Researcher: This site on the target, Nonstructural protein, mixes exposed hydrophobic side chains with acids, lysines and a loop's open backbone. A binder has to cover the greasy parts while finding partners for the polar groups it buries.

The target sequence is: MKLNVYVIRDQRTCFMTPTFDYNDQSAIRNFEHAVLQKESLFNSHAEDYSIYRIGEYDNQTGIISPEVSPVLILDGKDFGSFKEVH

The starting nanobody is: QVQLVESGGGLVQAGGSLRLSCAASGFTYQVWRMEWYRQAPGKEREGVARIFLYGHGTRYADSVKGRFTISRDNAKNTVYLQMNSLKPEDTAVYYCNVNTKIGPDRREDYWGQGTQVTVSA

Modelled complex:
């Protein structure tokens, strides 16, 4: 079975410890929950975080295969207030 | 070529209903967030409703809560705004908006041409 490898990036510092998920849809749902939880580390600065897919892991071979470069999946800025137009 | 095409506007009596649609095409990134805005004559454009890719995480302006419902059909890449119990103060041009990340430090902001909604007393 192949899993995707994801990282959350704090745009001011660095990429965080990788996690595994089955697909981008599941990873996005988990990221959204992390950003919207009031007690979450991410909640107070949601707009500074983004999630990337960085590779895959094959549990039959034990091989991690990287993406050529991190693939942006979702930007935390999407959870902000309605924008002021003008 | 990114396109946002609104439809479904028109003239309706107070208390009536309309359903707006916005078909999106030509995006190179997955469109996570789609929104409706509106602009009444002499007023600034204001946010009305937001929906995320998987249909959860909806948000509404206080002035429309309980009356408007946003929904999304990902197979058609189309967002809808069901407007019920319409009031004259809902009269405005309604715009579909996508604001999306297109690169590591770049976001782009796309607007449709708008669709007129007129609610008569």
């Amino acid at each position: 079975m192949k899993l995707n490898v994801y990282v959350i990036r704090d745009q001011r510092t660095c990429f965080m410890t990788p996690t595994f998920d089955y697909n981008d849809q599941s990873a996005i749902r988990n990221f959204e929950h992390a950003v919207l939880q009031k007690e979450s580390l991410f909640n107070s600065h949601a707009e500074d975080y983004s999630i990337y897919r960085i590779g895959e892991y094959d549990n039959q071979t034990g091989i991690i295969s990287p993406e050529v470069s991190p693939v942006l999946i979702l930007d935390g800025k999407d959870f902000g207030s309605f924008k002021e137009v003008h | 070529q990114v396109q946002l095409v609104e439809s479904g506007g028109g003239l309706v009596q107070a208390g009536g209903s309309l359903r707006l649609s916005c078909a999106a095409s030509g995006f190179t990134y997955q469109v996570w967030r789609m929104e409706w805005y509106r602009q009444a004559p002499g007023k600034e454009r204001e946010g009305v409703a937001r929906i995320f890719l998987y249909g959860h995480g909806t948000r509404y302006a206080d002035s429309v809560k309980g009356r408007f419902t946003i929904s999304r059909d990902n197979a058609k890449n189309t967002v809808y705004l069901q407007m019920n119990s319409l009031k004259p103060e809902d009269t405005a041009v309604y715009y579909c908006n996508v604001n999306t990340k297109i690169g590591p430090d770049r976001r782009e902001d796309y607007w449709g041409q708008g669709t007129q909604v007129t609610v008569s007393a």

Numbering is sequential along each chain, with no antibody scheme. How do they meet?

Modeller: Every structure and outcome here is a computed prediction, with nothing measured. Binder W32 and Y54 lie against target I28, while binder R50 and R59 flank target F82. In CDR3, R107 forms salt bridges with target D75 and D78, and binder D109 pairs with target K83.

Researcher: Is the Q30->W, F52->T variant predicted to be a poorer binder than the start?

Modeller: No, about equivalent, so the start remains the incumbent. W30 reaches target D24, and T52 trades packing on target D78 for a hydrogen bond to E32. Binder K101 loses its contacts, so gains and losses may cancel.

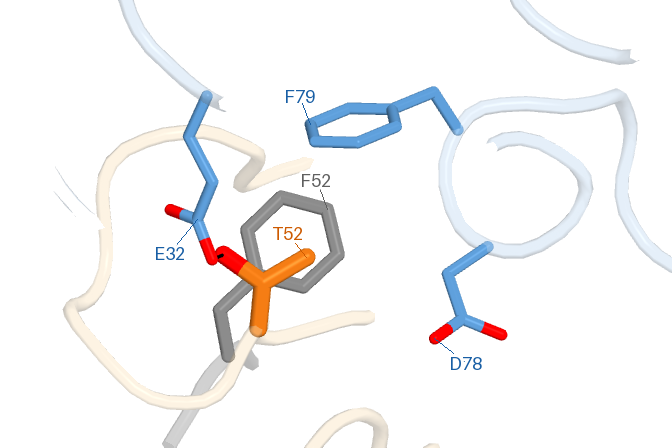
F52->T beside target E32, D78 and F79, with the old side chain gray, the new one orange and target residues blue. Here and below, any dashes link polar atoms that lie close in one sampled model; the description keeps to bonds found in a majority of the models.

Researcher: With Y54->K and D109->K, does the modelled binder hold on as well as before?

Modeller: No, far less well. Y54 rests on target Q25 and I28, and D109 pairs with target K83. The variant has no reliable pose, but a lysine facing K83 would plausibly repel it.

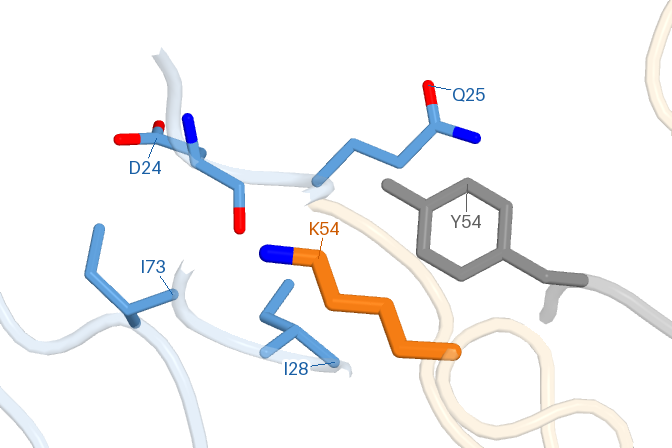
Y54->K overlaid on the earlier pose, near target Q25 and I28.

Researcher: I'd welcome your opinion on whether R50->K with R106->L pushes predicted affinity up or down.

Modeller: Down. R50 hydrogen-bonds to the backbone of target G80 and lies against F82, whereas binder R106 has no steady partner. The new contacts are uncertain, though lysine may poorly imitate arginine's flat, multiply bonding tip.

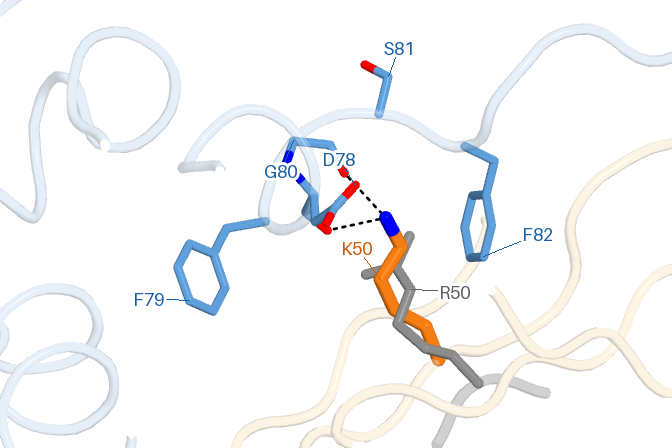
R50->K beside target residues D78 through F82.

Researcher: Do N97->R, G103->P and R107->P make a poorer binder in the model?

Modeller: Yes, far poorer, with no dependable placement. The side chains that bond to target K83 (from N97) and to target D75 and D78 (from R107) are both replaced. G103 has no steady contact, but two prolines could also distort CDR3.

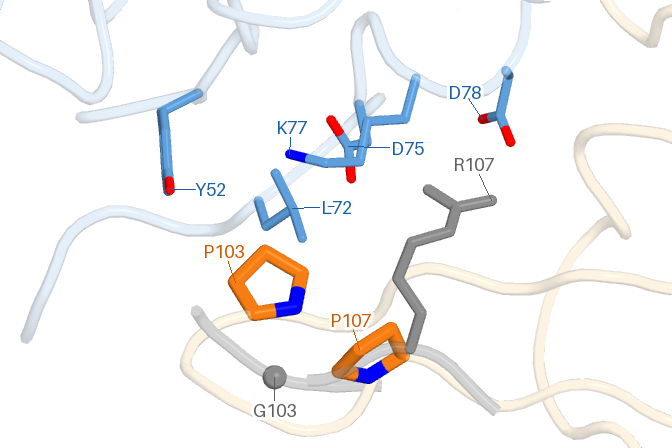
R107->P and G103->P overlaid on the earlier pose, near target L72, D75 and D78.

Researcher: Is the grip expected to hold with R50->L, Y54->Q and R107->Q?

Modeller: No, it loosens. The geometry is unresolved, but leucine cannot make R50's hydrogen bond, and the glutamines offer neither a ring for target I28 nor a charge for the target's aspartates.

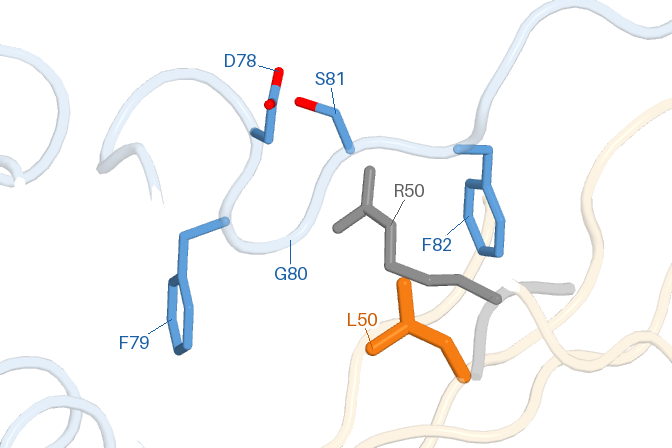
R50->L near target F79, G80 and F82.

Researcher: Does D109->T alone push predicted affinity up or down?

Modeller: Down. No clear pose emerges, but neutral threonine cannot keep the salt bridge to target K83, which suggests that negative charge is useful here.

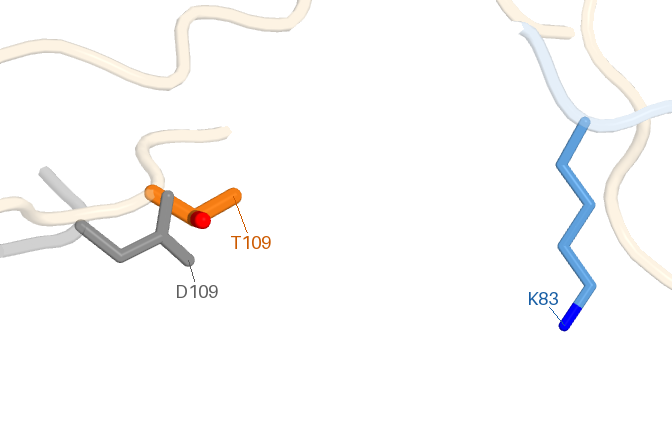
D109->T beside target K83.

Researcher: Is the V48->Q, F52->T, Y54->G variant computed to bind more poorly?

Modeller: No, better, and all three mutations enter the incumbent. T52 keeps the packing on target D78 and F79 and adds a hydrogen bond to E32. G54 gives up tyrosine's contacts with target Q25 and I28, but its backbone also bonds to E32. Smaller residues may let CDR2 settle around that carboxylate. Framework position 48 only grazes target F82 either way, though no mutation's share is isolated.

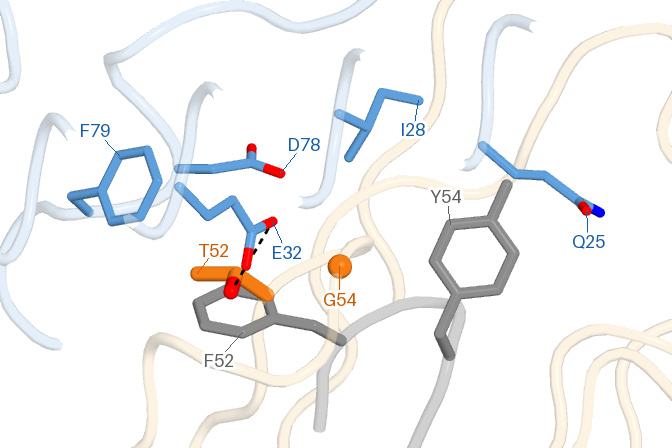
F52->T and Y54->G among target I28, E32, D78 and F79.

Researcher: With L53->D, does this incumbent keep its predicted hold?

Modeller: No, it holds far less well. L53 sits against target I28 and L74, with its backbone bonded to E32. Aspartate's placement is uncertain, but burying a charge on that hydrophobic patch is probably costly.

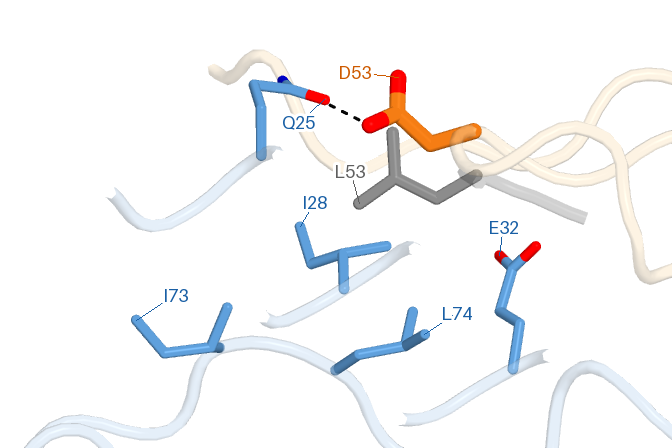
L53->D near target I28, E32 and L74.

Researcher: Which way do R50->M and L53->F move computed affinity?

Modeller: Down. M50 still touches target F82 but loses F79 and the bond that arginine now makes to the D78 backbone. F53 keeps target I28 and E32 but exchanges L74 for Q25, perhaps a poorer match for a hydrophobic side chain.

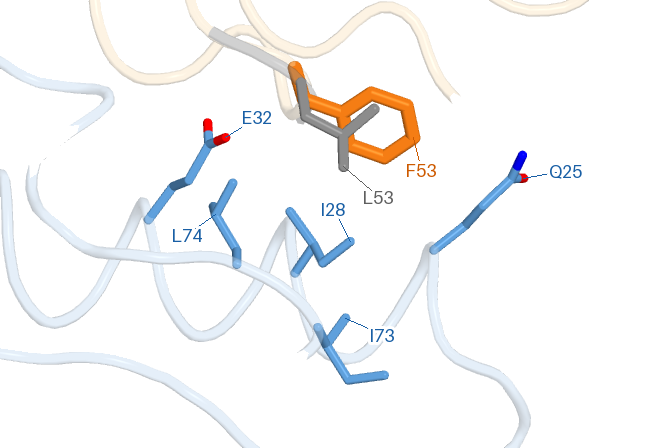
L53->F near target Q25, I28 and L74.

Researcher: Are G54->Y and N97->Y predicted to give a poorer binder?

Modeller: Yes, poorer. Y54 regains target Q25 and I28 at the expense of the backbone bond to E32. Y97 leans on target K83 where asparagine makes a hydrogen bond. The added packing apparently fails to repay those bonds.

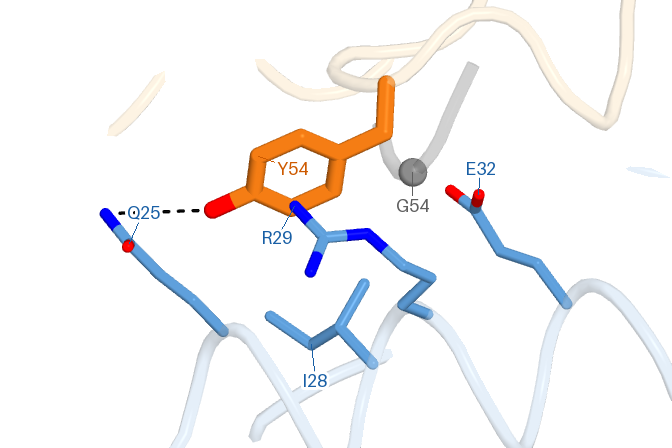
G54->Y near target Q25, I28 and E32.

Researcher: Does the modelled hold survive G47->V, T52->S and L53->I?

Modeller: No, it weakens greatly, leaving no trustworthy pose. Serine lacks threonine's methyl beside target D78 and F79, isoleucine moves a branch beside target I28 and L74, and valine adds bulk near target F82. Any of these could spoil the fit.

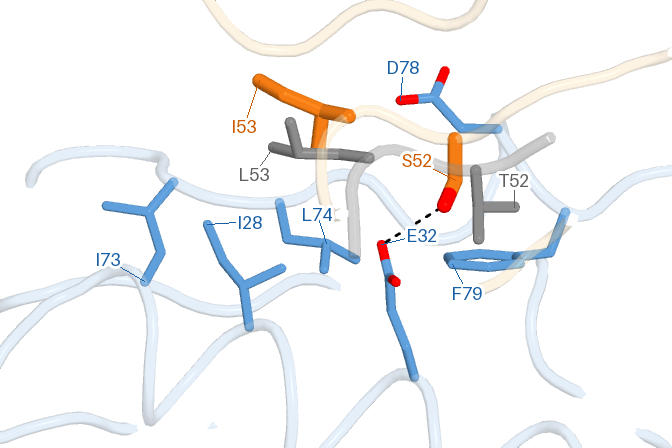
L53->I and T52->S among target I28, E32, L74 and F79.

Researcher: Do T52->F, G54->Y and R107->K send expected affinity up or down?

Modeller: Far down. Restoring both aromatics removes those positions' hydrogen bonds to target E32. K107 pairs with target D78 alone, where arginine also reaches D75, and binder W32 loses target L72 and I73. Several anchors seem to suffer together.

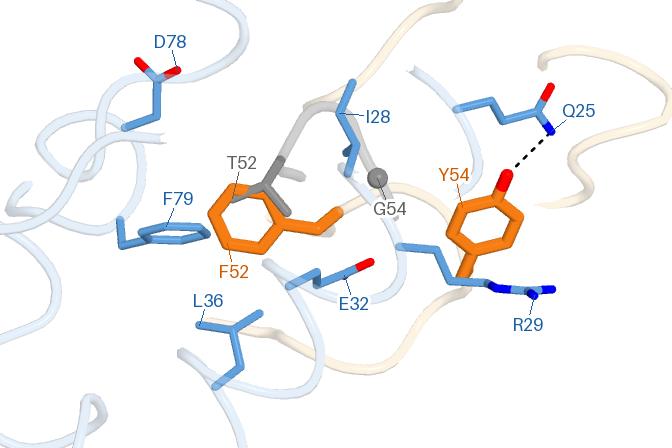
T52->F and G54->Y among target Q25, R29, E32 and F79.

Researcher: Is the R50->L, L53->Y, P104->V variant a poorer binder by prediction?

Modeller: Yes, poorer. L50 retains only target F82, Y53 swaps target L74 for Q25, and V104 loses proline's faint contact with target L72. This echoes the trial with methionine at 50 and phenylalanine at 53.

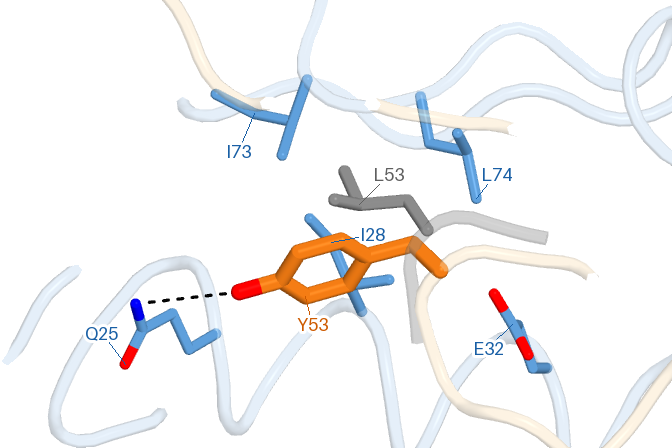
L53->Y near target Q25, I28 and L74.

Researcher: Is G47->W expected to hold onto the target as well as the incumbent?

Modeller: No, far less well. This framework glycine just brushes target F82. The variant cannot be placed with confidence, but there may simply be no room for an indole.

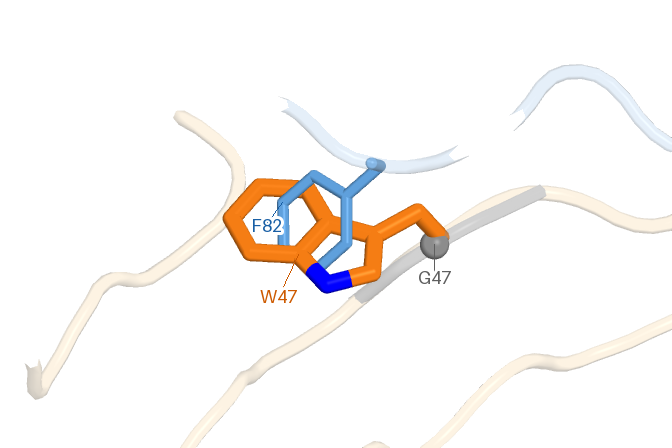
G47->W overlaid on the earlier pose, beside target F82.

Researcher: What is your view of N99->D with T100->V: is predicted affinity up or down?

Modeller: Up, and both are carried forward. N99 hardly meets target D78, whereas D99 forms a salt bridge with target K83, while binder D109 loses its own. The new pairing may outweigh the like charge of nearby D78. Position 100 has no steady contact before or after, though valine could contribute indirectly.

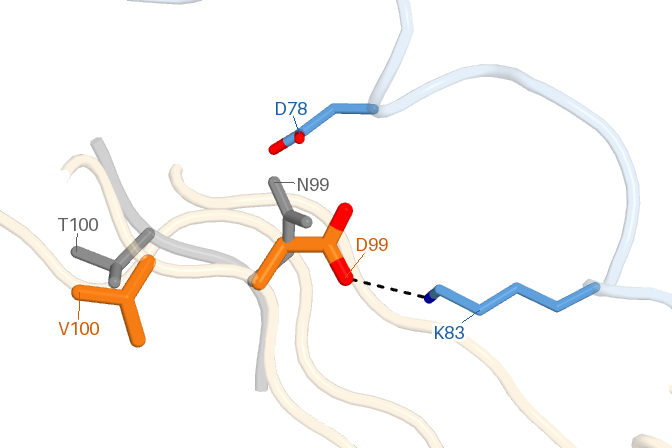
N99->D and T100->V near target D78 and K83.

Researcher: Do L53->W and D99->Y make a poorer binder in the model?

Modeller: Yes, far poorer, with no settled pose. Tyrosine removes a charge paired with target K83, and tryptophan may be too large for leucine's place against target I28 and L74.

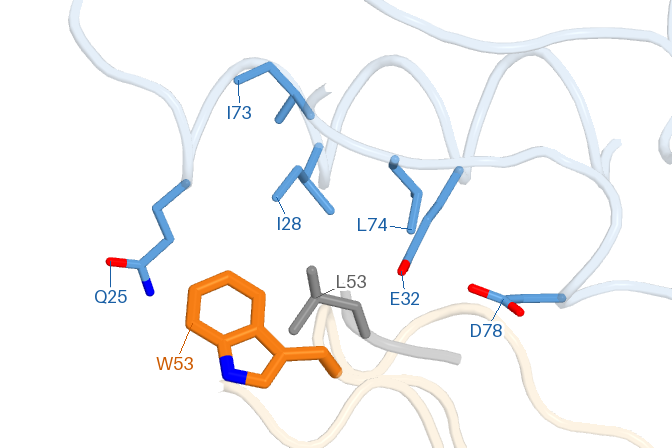
L53->W near target I28, E32 and L74.

Researcher: With Q30->W alone, is the predicted hold as good as before?

Modeller: Yes, and even better, so this becomes the incumbent. Q30 has no steady partner, while W30 lies on target I73, plausibly covering hydrophobic surface. Binder H56 and R59 also gain hydrogen bonds, though binder R33 loses some. In the first trial this tryptophan meets target D24 instead, so its value may depend on the surrounding design.

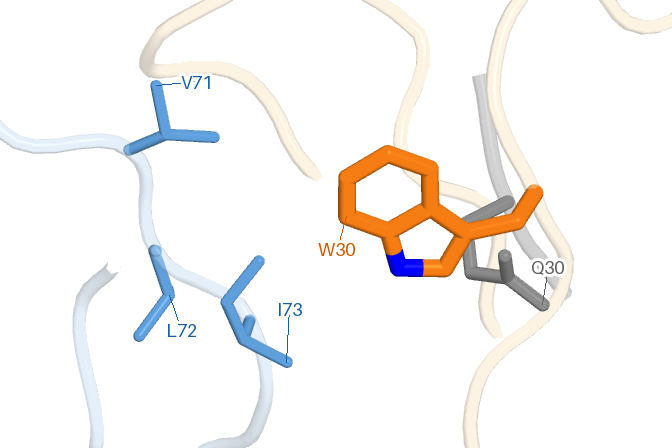
Q30->W beside target V71, L72 and I73.

Researcher: Do G55->S and N97->M push computed affinity up or down?

Modeller: Far down. The G55 backbone bonds to target E32, and binder N97 to target K83. Their replacements' contacts are unknown, but serine may disfavor the loop's shape, and methionine lacks asparagine's bonding amide.

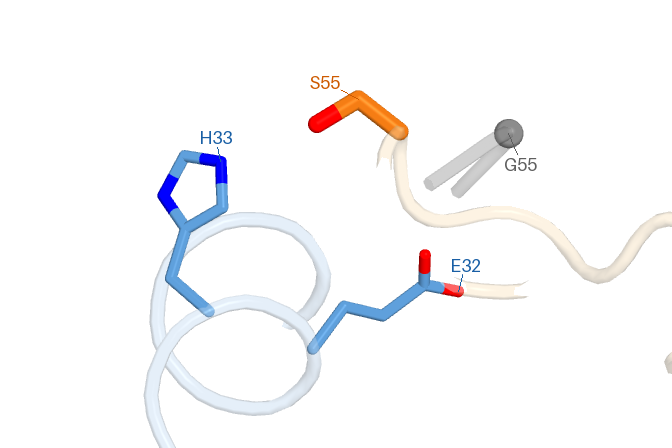
G55->S overlaid on the earlier pose, near target E32 and H33.

Researcher: Is the G47->Y, A49->K, R107->L variant predicted to be a poorer binder?

Modeller: Yes, far poorer. Leucine cannot keep the salt bridge to target D78, and two small framework residues that skim target F82 become bulky. Without a reliable pose, crowding remains an inference.

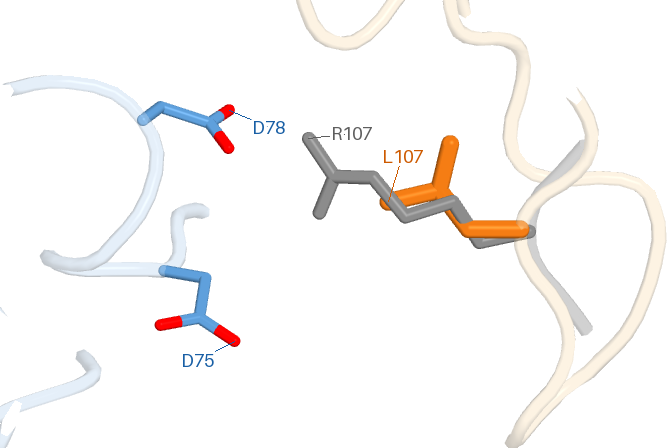
R107->L overlaid on the earlier pose, near target D75 and D78.

Researcher: Which design comes out best overall?

Modeller: The one carrying Q30->W, V48->Q, F52->T, Y54->G, N99->D and T100->V. It is predicted to bind far better than the start, with a confidently modelled interface.

Its sequence is: QVQLVESGGGLVQAGGSLRLSCAASGFTYWVWRMEWYRQAPGKEREGQARITLGGHGTRYADSVKGRFTISRDNAKNTVYLQMNSLKPEDTAVYYCNVDVKIGPDRREDYWGQGTQVTVSA

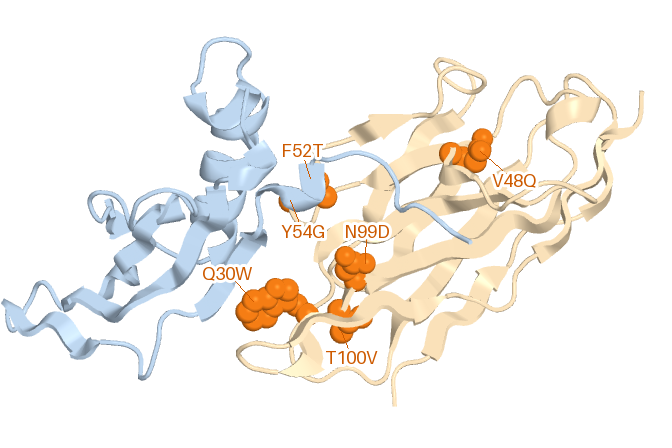
The final complex, with the target pale blue, the binder pale orange and side chains that differ from the start as orange spheres.

Researcher: What does this target want from a binder?

Modeller: The predictions favor a compact CDR2 that surrounds target E32 with hydrogen bonds, using binder T52, H56 and the backbones of G54 and G55. They favor leucine at binder 53 against target I28, and tryptophans at binder 30 and 32 along the target strand containing L72 and I73.

Charged groups do best with partners. Binder R107 meets target D78, while binder E35, D99 and D109 all pair with target K83 in the final model, joined by the amide of binder N97. Arginine at binder 50 both bonds to the target backbone and covers F79 and F82, and the framework's Y37, R45 and W111 cover target V85.

The predictions argue most directly against aspartate at binder 53, tryptophan at 47 and removing the acid at 109. Aromatics at 53 and replacements for binder R50, N97 or R107 also look best avoided, although that evidence comes only from combined mutations.